# Substitutions in a nanobody designed against the Ribonuclease 3 DRBM domain

The target was the DRBM domain of Ribonuclease 3 from Bordetella pertussis.

Target sequence: DAKTLLQEFLQGRKLALPQYTVVATHGAAHSQQFEVECAIPALEIKIVAPGASRRAAEQSAAKVALEAAQA

Starting nanobody, numbered sequentially along the chain: EVQLVESGGGLVQPGGSLRLSCAASGRISRNNPMAWYRQAPGKGRELVAGILGRSYTSYADSVKGRFTISRDNAKNTLYLQMNSLRPEDTAVYYCAAQKKVDLRFGLVLEEDVDYWGQGTLVTVSS

In silico complex, binder last:
Amino acid sequence: DAKTLLQEFLQGRKLALPQYTVVATHGAAHSQQFEVECAIPALEIKIVAPGASRRAAEQSAAKVALEAAQA
Amino acid sequence: EVQLVESGGGLVQPGGSLRLSCAASGRISRNNPMAWYRQAPGKGRELVAGILGRSYTSYADSVKGRFTISRDNAKNTLYLQMNSLRPEDTAVYYCAAQKKVDLRFGLVLEEDVDYWGQGTLVTVSS
């Protein structure tokens, strides 16, 4: 998954692991929306992405962060 | 000393196609998030499409399926392929770029843009 790939990418470069922070939670019981920040300080990357769960939002943010890191 | 220069705008009939180009100079790389914005007469500027890295793209709902953003890193050029054009697509189109990889909501937000082009006018009319 994207979180694992990002971790492996950073570890291969001897960089600190990503930091994940929930920055918002919205919605009612059956339609919760989470927003998670994936930060990679060494590369100055910060991506906030939404998801239906904390894990889904983390994966979405990690996917975009990995795209930025590989660019 | 980063400059963005758009080209490819013009007059086109509804249903037609145009491809916009944005030539970047200076220190712009595929690490820099880039986007197309547009501003119709009397309206605010709105995000049309964004791109980061090799394959992360996003689109406004109003253009999904009709517009395609891409970049050619060898030419340091951003493109917007616009198909099935409609009169409501009439606007000045702007190329935008950020210095930092800081995407809130996965988007190149207007207040985070560091470099703007001068714009190219697209008119969709019979």
């Amino acid at each position: 998954d994207a979180k694992t790939l990002l971790q492996e990418f950073l570890q291969g470069r001897k960089l600190a692991l990503p930091q994940y922070t929930v920055v918002a939670t919205h919605g009612a019981a059956h339609s919760q929306q989470f927003e998670v920040e994936c930060a990679i300080p060494a590369l100055e990357i910060k991506i906030v992405a939404p998801g239906a769960s904390r894990r889904a939002a983390e994966q979405s943010a990690a996917k975009v962060a990995l795209e930025a890191a590989q660019a | 000393e980063v400059q963005l220069v758009e080209s490819g705008g013009g007059l086109v009939q509804p249903g037609g196609s145009l491809r916009l180009s944005c030539a970047a100079s200076g220190r712009i790389s595929r690490n820099n998030p880039m986007a197309w914005y547009r501003q119709a007469p009397g309206k605010g500027r709105e995000l049309v499409a964004g791109i980061l890295g090799r394959s992360y793209t996003s689109y406004a709902d109003s253009v999904k399926g009709r517009f395609t953003i891409s970049r050619d890193n060898a030419k340091n050029t951003l493109y917007l392929q616009m198909n099935s054009l409609r009169p409501e697509d009439t606007a000045v189109y702007y190329c935008a770029a950020q210095k930092k990889v800081d995407l809130r909501f996965g988007l190149v937000l207007e207040e985070d843009v560091d470099y703007w082009g001068q714009g190219t006018l697209v008119t969709v009319s019979s």

All structures and outcomes described here were predicted, and none came from a binding measurement.

## Round 1: phenylalanine in place of Tyr56

Phenylalanine in place of Tyr56, in the binder's CDR2, scored about level with the starting design, which remained the baseline. Neither version could be placed reliably on the target, leaving the hydroxyl's role unclear.

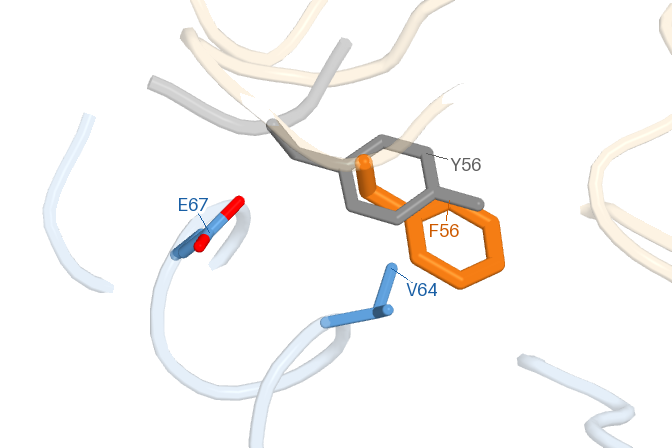
Phenylalanine (orange) in place of binder Tyr56 (gray), with target Val64 and Glu67 (blue). Each close-up shows one of several predicted models, with close polar atoms joined by dashes; the text counts only contacts that most of the models share.

## Round 2: phenylalanine in place of Leu103

In CDR3, phenylalanine in place of Leu103 gave a predicted loss and was dropped. The ring may have been too bulky, but no dependable model of either complex was available to support this.

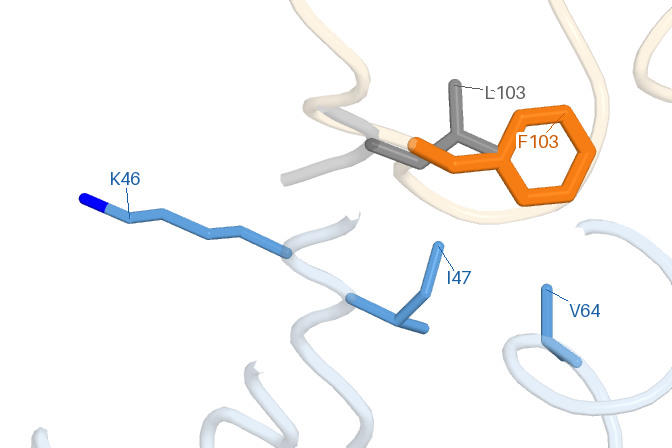
Phenylalanine in place of binder Leu103, with target Lys46, Ile47 and Val64.

## Round 3: threonine in place of Leu52

Threonine in place of Leu52, in CDR2, was inferior by the score, so leucine stayed. The side chain became smaller and more polar, but with both binding modes uncertain, no contact could explain the result.

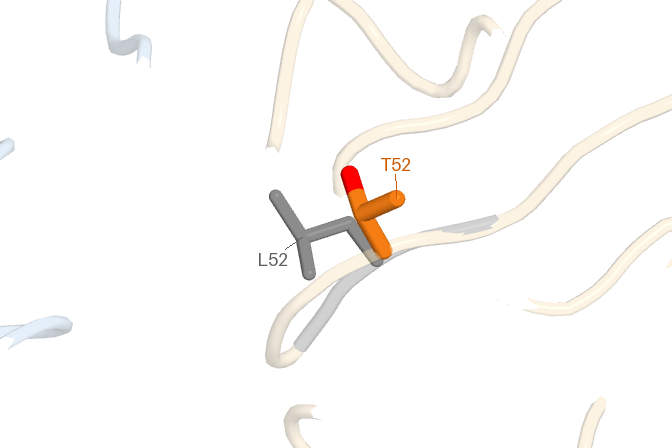
Threonine in place of binder Leu52, with the old binder superimposed on the new pose.

## Round 4: isoleucine in place of Arg104

With isoleucine in place of Arg104 in CDR3, the design scored below the baseline and was set aside. The swap traded a flexible, charged side chain for a beta-branched hydrophobic one. Neither complex was modelled firmly enough to show which property mattered.

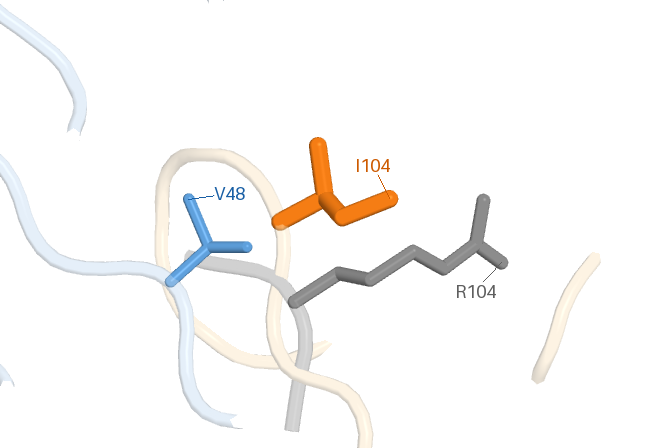
Isoleucine in place of binder Arg104, with target Val48.

## Round 5: glutamate in place of Asp102

Glutamate in place of Asp102, in CDR3, scored above the starting design and became the baseline. The binder, previously without a reliable placement, now had one, with Glu102 lying against target Lys46. The extra methylene may have helped the acidic side chain reach the lysine, although no salt bridge was seen.

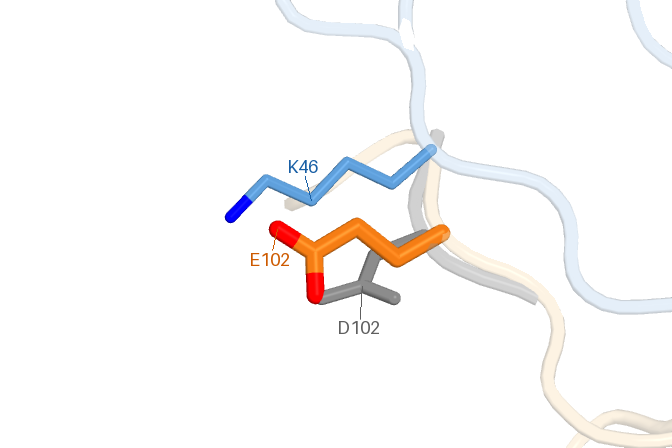
Glutamate in place of binder Asp102, with target Lys46.

## Round 6: arginine in place of Asn31

In CDR1, arginine in place of Asn31 brought a predicted gain and was kept. Asparagine had only grazed target Ala68 and Ala71. Arginine rested against Ala68 and hydrogen-bonded to the backbone of Ala68 and Ala69. Carbonyls near a helix's C-terminal end often lack partners, which probably suited this long, positively charged donor.

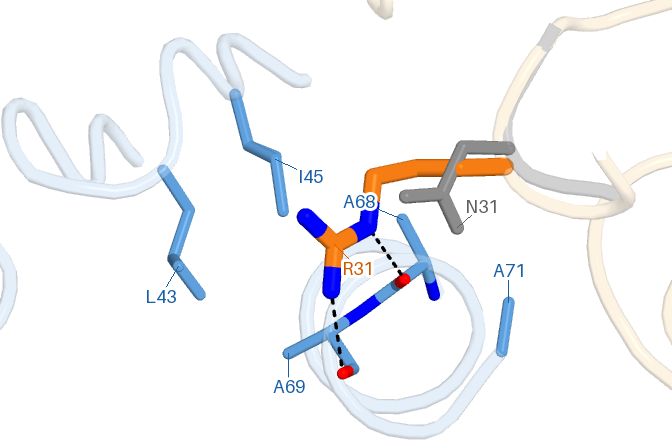
Arginine in place of binder Asn31, with target Leu43, Ile45, Ala68, Ala69 and Ala71.

## Round 7: tyrosine in place of Gly53

Tyrosine in place of Gly53, in CDR2, scored far below the baseline and was discarded. Glycine had lightly touched target Glu67 and Ala71, whereas the variant had no convincing bound arrangement. There may have been no room for a ring, or the loop may have needed glycine's backbone freedom.

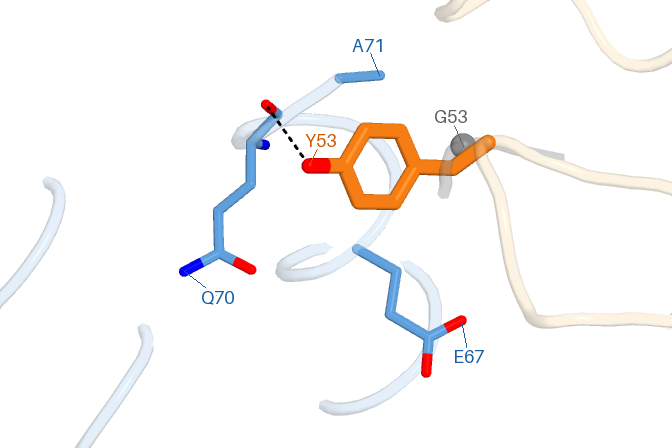
Tyrosine in place of binder Gly53, with target Glu67, Gln70 and Ala71.

## Round 8: aspartate in place of Gln98

Aspartate in place of Gln98, in CDR3, was inferior by the score and was not kept. Neither residue contacted the target consistently. Elsewhere, binder Ser55 lost a backbone hydrogen bond to target Glu67, and binder Glu102 lost its packing against target Lys46. Binder Phe105 gained contact with target Val48, Ala49 and Pro50, apparently without compensating. The effect was probably indirect, through a shift in the loops.

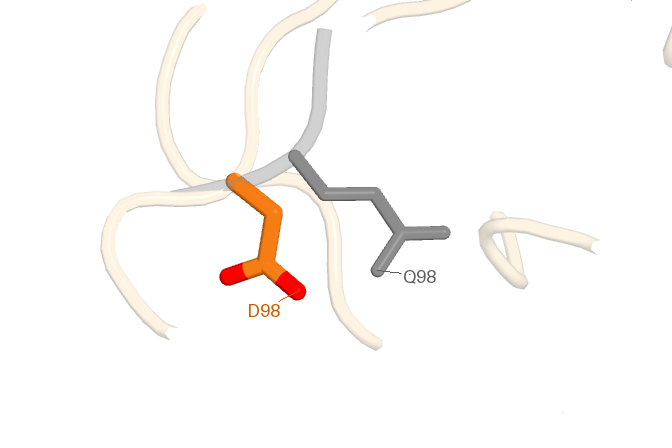
Aspartate in place of binder Gln98, with no target residue near enough to draw.

## Round 9: isoleucine in place of Arg31

Isoleucine in place of Arg31, in CDR1, produced a large predicted loss, and arginine was retained. Where arginine had bonded to the backbone of target Ala68 and Ala69, isoleucine offered no side-chain donor. This may explain why the variant could no longer be positioned with confidence.

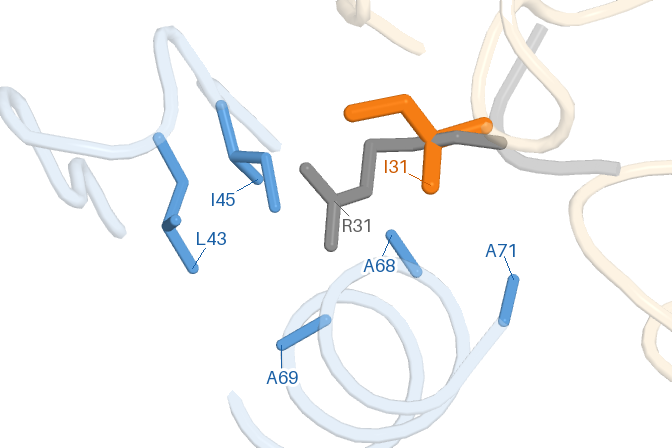
Isoleucine in place of binder Arg31, with target Leu43, Ile45, Ala68, Ala69 and Ala71.

## Round 10: valine in place of Leu52

Valine in place of Leu52, in CDR2, was superior by the score and entered the baseline. Both residues sat against target Ala68, but binder Phe105 now also met target Ala49 and Pro50. A shorter side chain may have let the binder settle more closely. Similarly sized threonine had scored below leucine in the starting design, suggesting that nonpolar character mattered too.

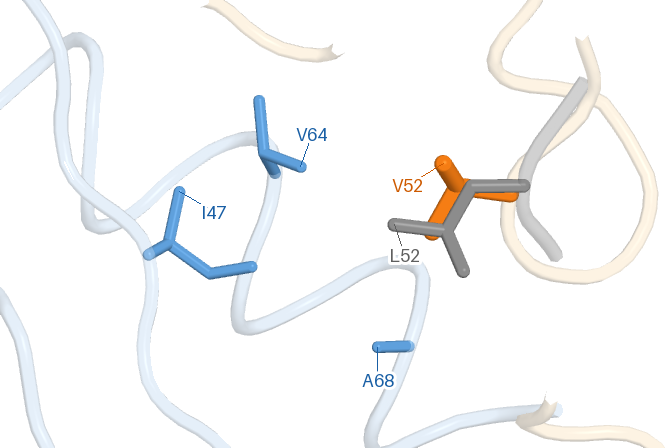
Valine in place of binder Leu52, with target Ile47, Val64 and Ala68.

## Round 11: histidine in place of Ser55

With histidine in place of Ser55 in CDR2, the design scored above the baseline and replaced it. Serine had hydrogen-bonded to target Glu67, and histidine engaged the same residue through a backbone hydrogen bond. These contacts did not clearly account for the gain.

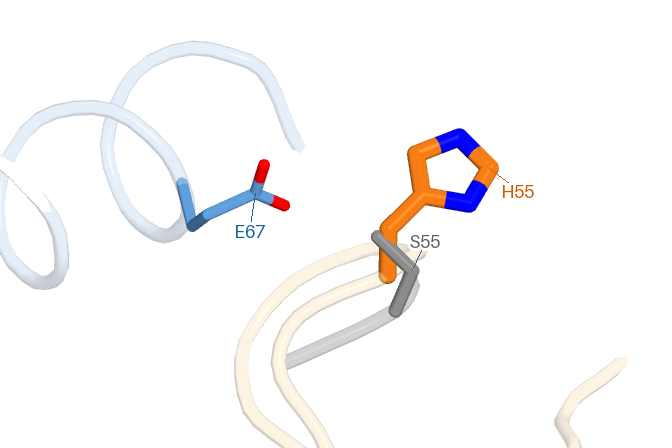
Histidine in place of binder Ser55, with target Glu67.

## Round 12: asparagine in place of Phe105

Asparagine in place of Phe105, in CDR3, led to a predicted loss and was rejected. The main-chain hydrogen bond with target Val48 and the contact with Pro50 survived, but packing against Glu35 and Ala49 did not. A small amide probably covered this face of the target's sheet less well than a broad ring.

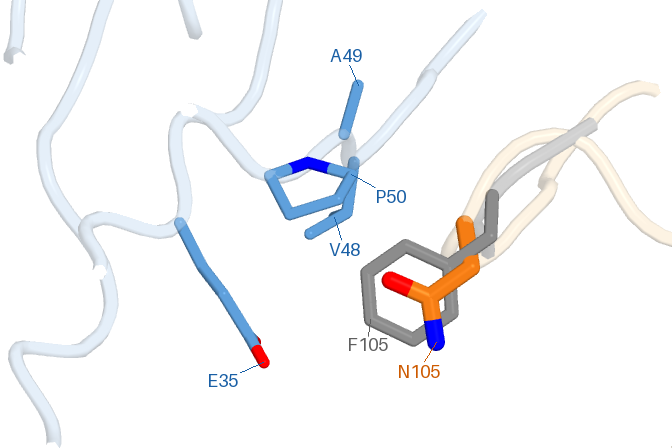
Asparagine in place of binder Phe105, with target Glu35, Val48, Ala49 and Pro50.

## Round 13: arginine in place of His55

Arginine in place of His55, in CDR2, left the score essentially unchanged, and histidine stayed. The backbone hydrogen bond to target Glu67 gave way to a glancing contact, with no salt bridge despite the opposite charges. That hydrogen bond therefore seemed dispensable.

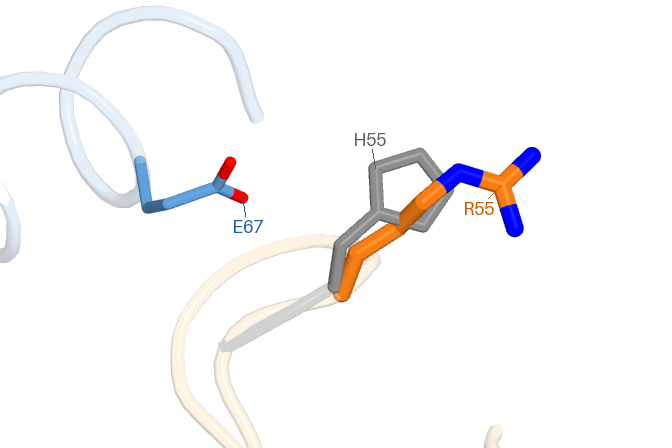
Arginine in place of binder His55, with target Glu67.

## Round 14: leucine in place of Arg104

In CDR3, leucine in place of Arg104 scored on a par with the baseline, which was retained. A salt bridge with target Glu35 was exchanged for packing against target Val48, and binder Val52 gained contact with target Val64. These changes may have offset each other. Isoleucine's earlier loss could thus have reflected its branching or the different background more than the missing charge.

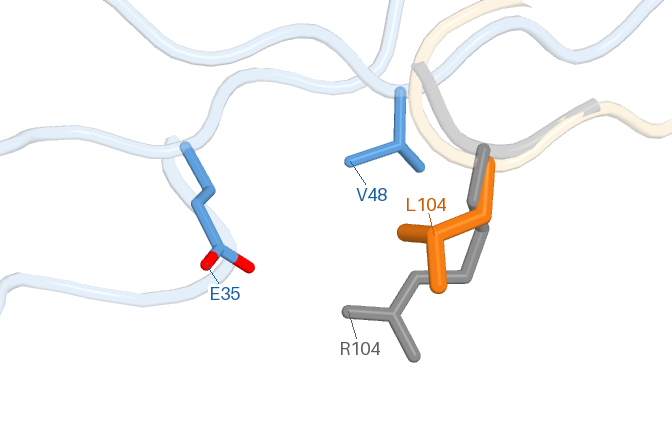
Leucine in place of binder Arg104, with target Glu35 and Val48.

## Round 15: asparagine in place of Val101

Asparagine in place of Val101, in CDR3, was far inferior by the score and was dropped. Like valine, it lay against target Ile45 and paired with the backbone of Lys46. However, binder Arg31 lost its packing against target Ala68 and its hydrogen bonds to Ala68 and Ala69. A polar amide at this hydrophobic spot may have disturbed how CDR1 met the helix.

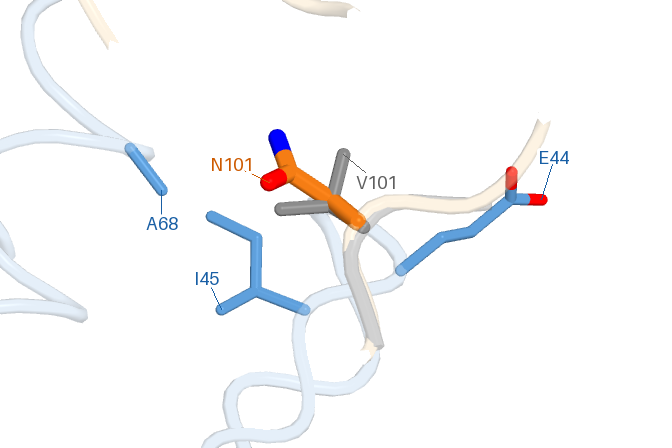
Asparagine in place of binder Val101, with target Glu44, Ile45 and Ala68.

## Round 16: phenylalanine in place of Val52

Phenylalanine in place of Val52, in CDR2, caused a large predicted loss, so valine remained. Valine had fitted against target Ala68, whereas the variant yielded no trustworthy complex. Crowding was a likely cause, consistent with valine also scoring above leucine.

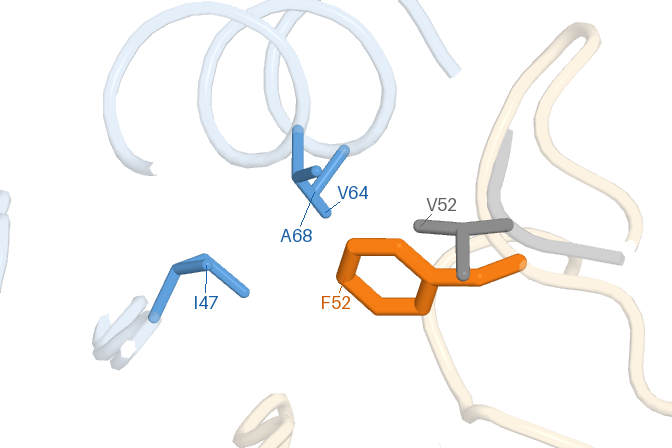
Phenylalanine in place of binder Val52, with target Ile47, Val64 and Ala68.

## The resulting design

The best design carried Arg31, Val52, His55 and Glu102. It scored far above the start, and its interface was predicted with moderate confidence.

Final sequence: EVQLVESGGGLVQPGGSLRLSCAASGRISRRNPMAWYRQAPGKGRELVAGIVGRHYTSYADSVKGRFTISRDNAKNTLYLQMNSLRPEDTAVYYCAAQKKVELRFGLVLEEDVDYWGQGTLVTVSS

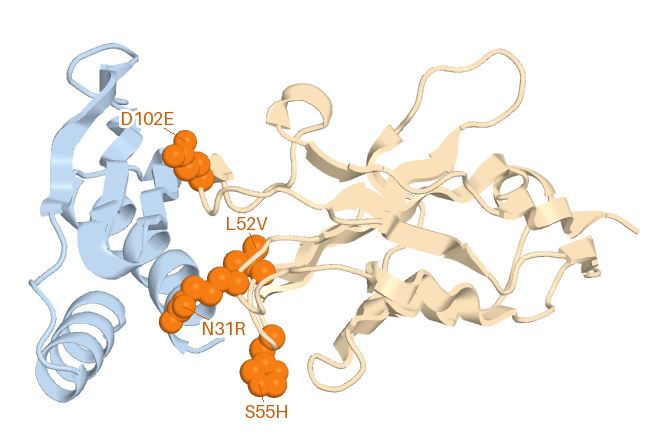
The final complex, with the target pale blue, the binder pale orange and side chains that differ from the start as orange spheres.

## What the predictions favored

The modelled binder engaged a target strand and the C-terminal helix. Along the strand, binder Val101, Leu103 and Phe105 paired with the backbone of target Lys46 and Val48. Their side chains also mattered: the predictions favored nonpolar valine at 101 against target Ile45, leucine at 103 against Ile47, and an aromatic ring at 105 over Glu35, Ala49 and Pro50. Glutamate was preferred to aspartate at 102, beside target Lys46, while 104 accepted arginine or leucine.

At the helix, the predictions favored a long hydrogen-bond donor at binder position 31 for the backbone of target Ala68 and Ala69, a small hydrophobic residue at 52, and glycine at 53. Histidine and arginine served about equally at 55. Binder Tyr56 lay against target Val64 and Glu67, and binder Arg30, which was never varied, against target Ala71.

The swaps most clearly to avoid were aromatic residues at binder positions 52 or 53, isoleucine at 31 and asparagine at 101. Smaller predicted losses argued against aspartate at 98 and asparagine at 105 and, in the uncertain starting background, against threonine at 52, phenylalanine at 103 and isoleucine at 104.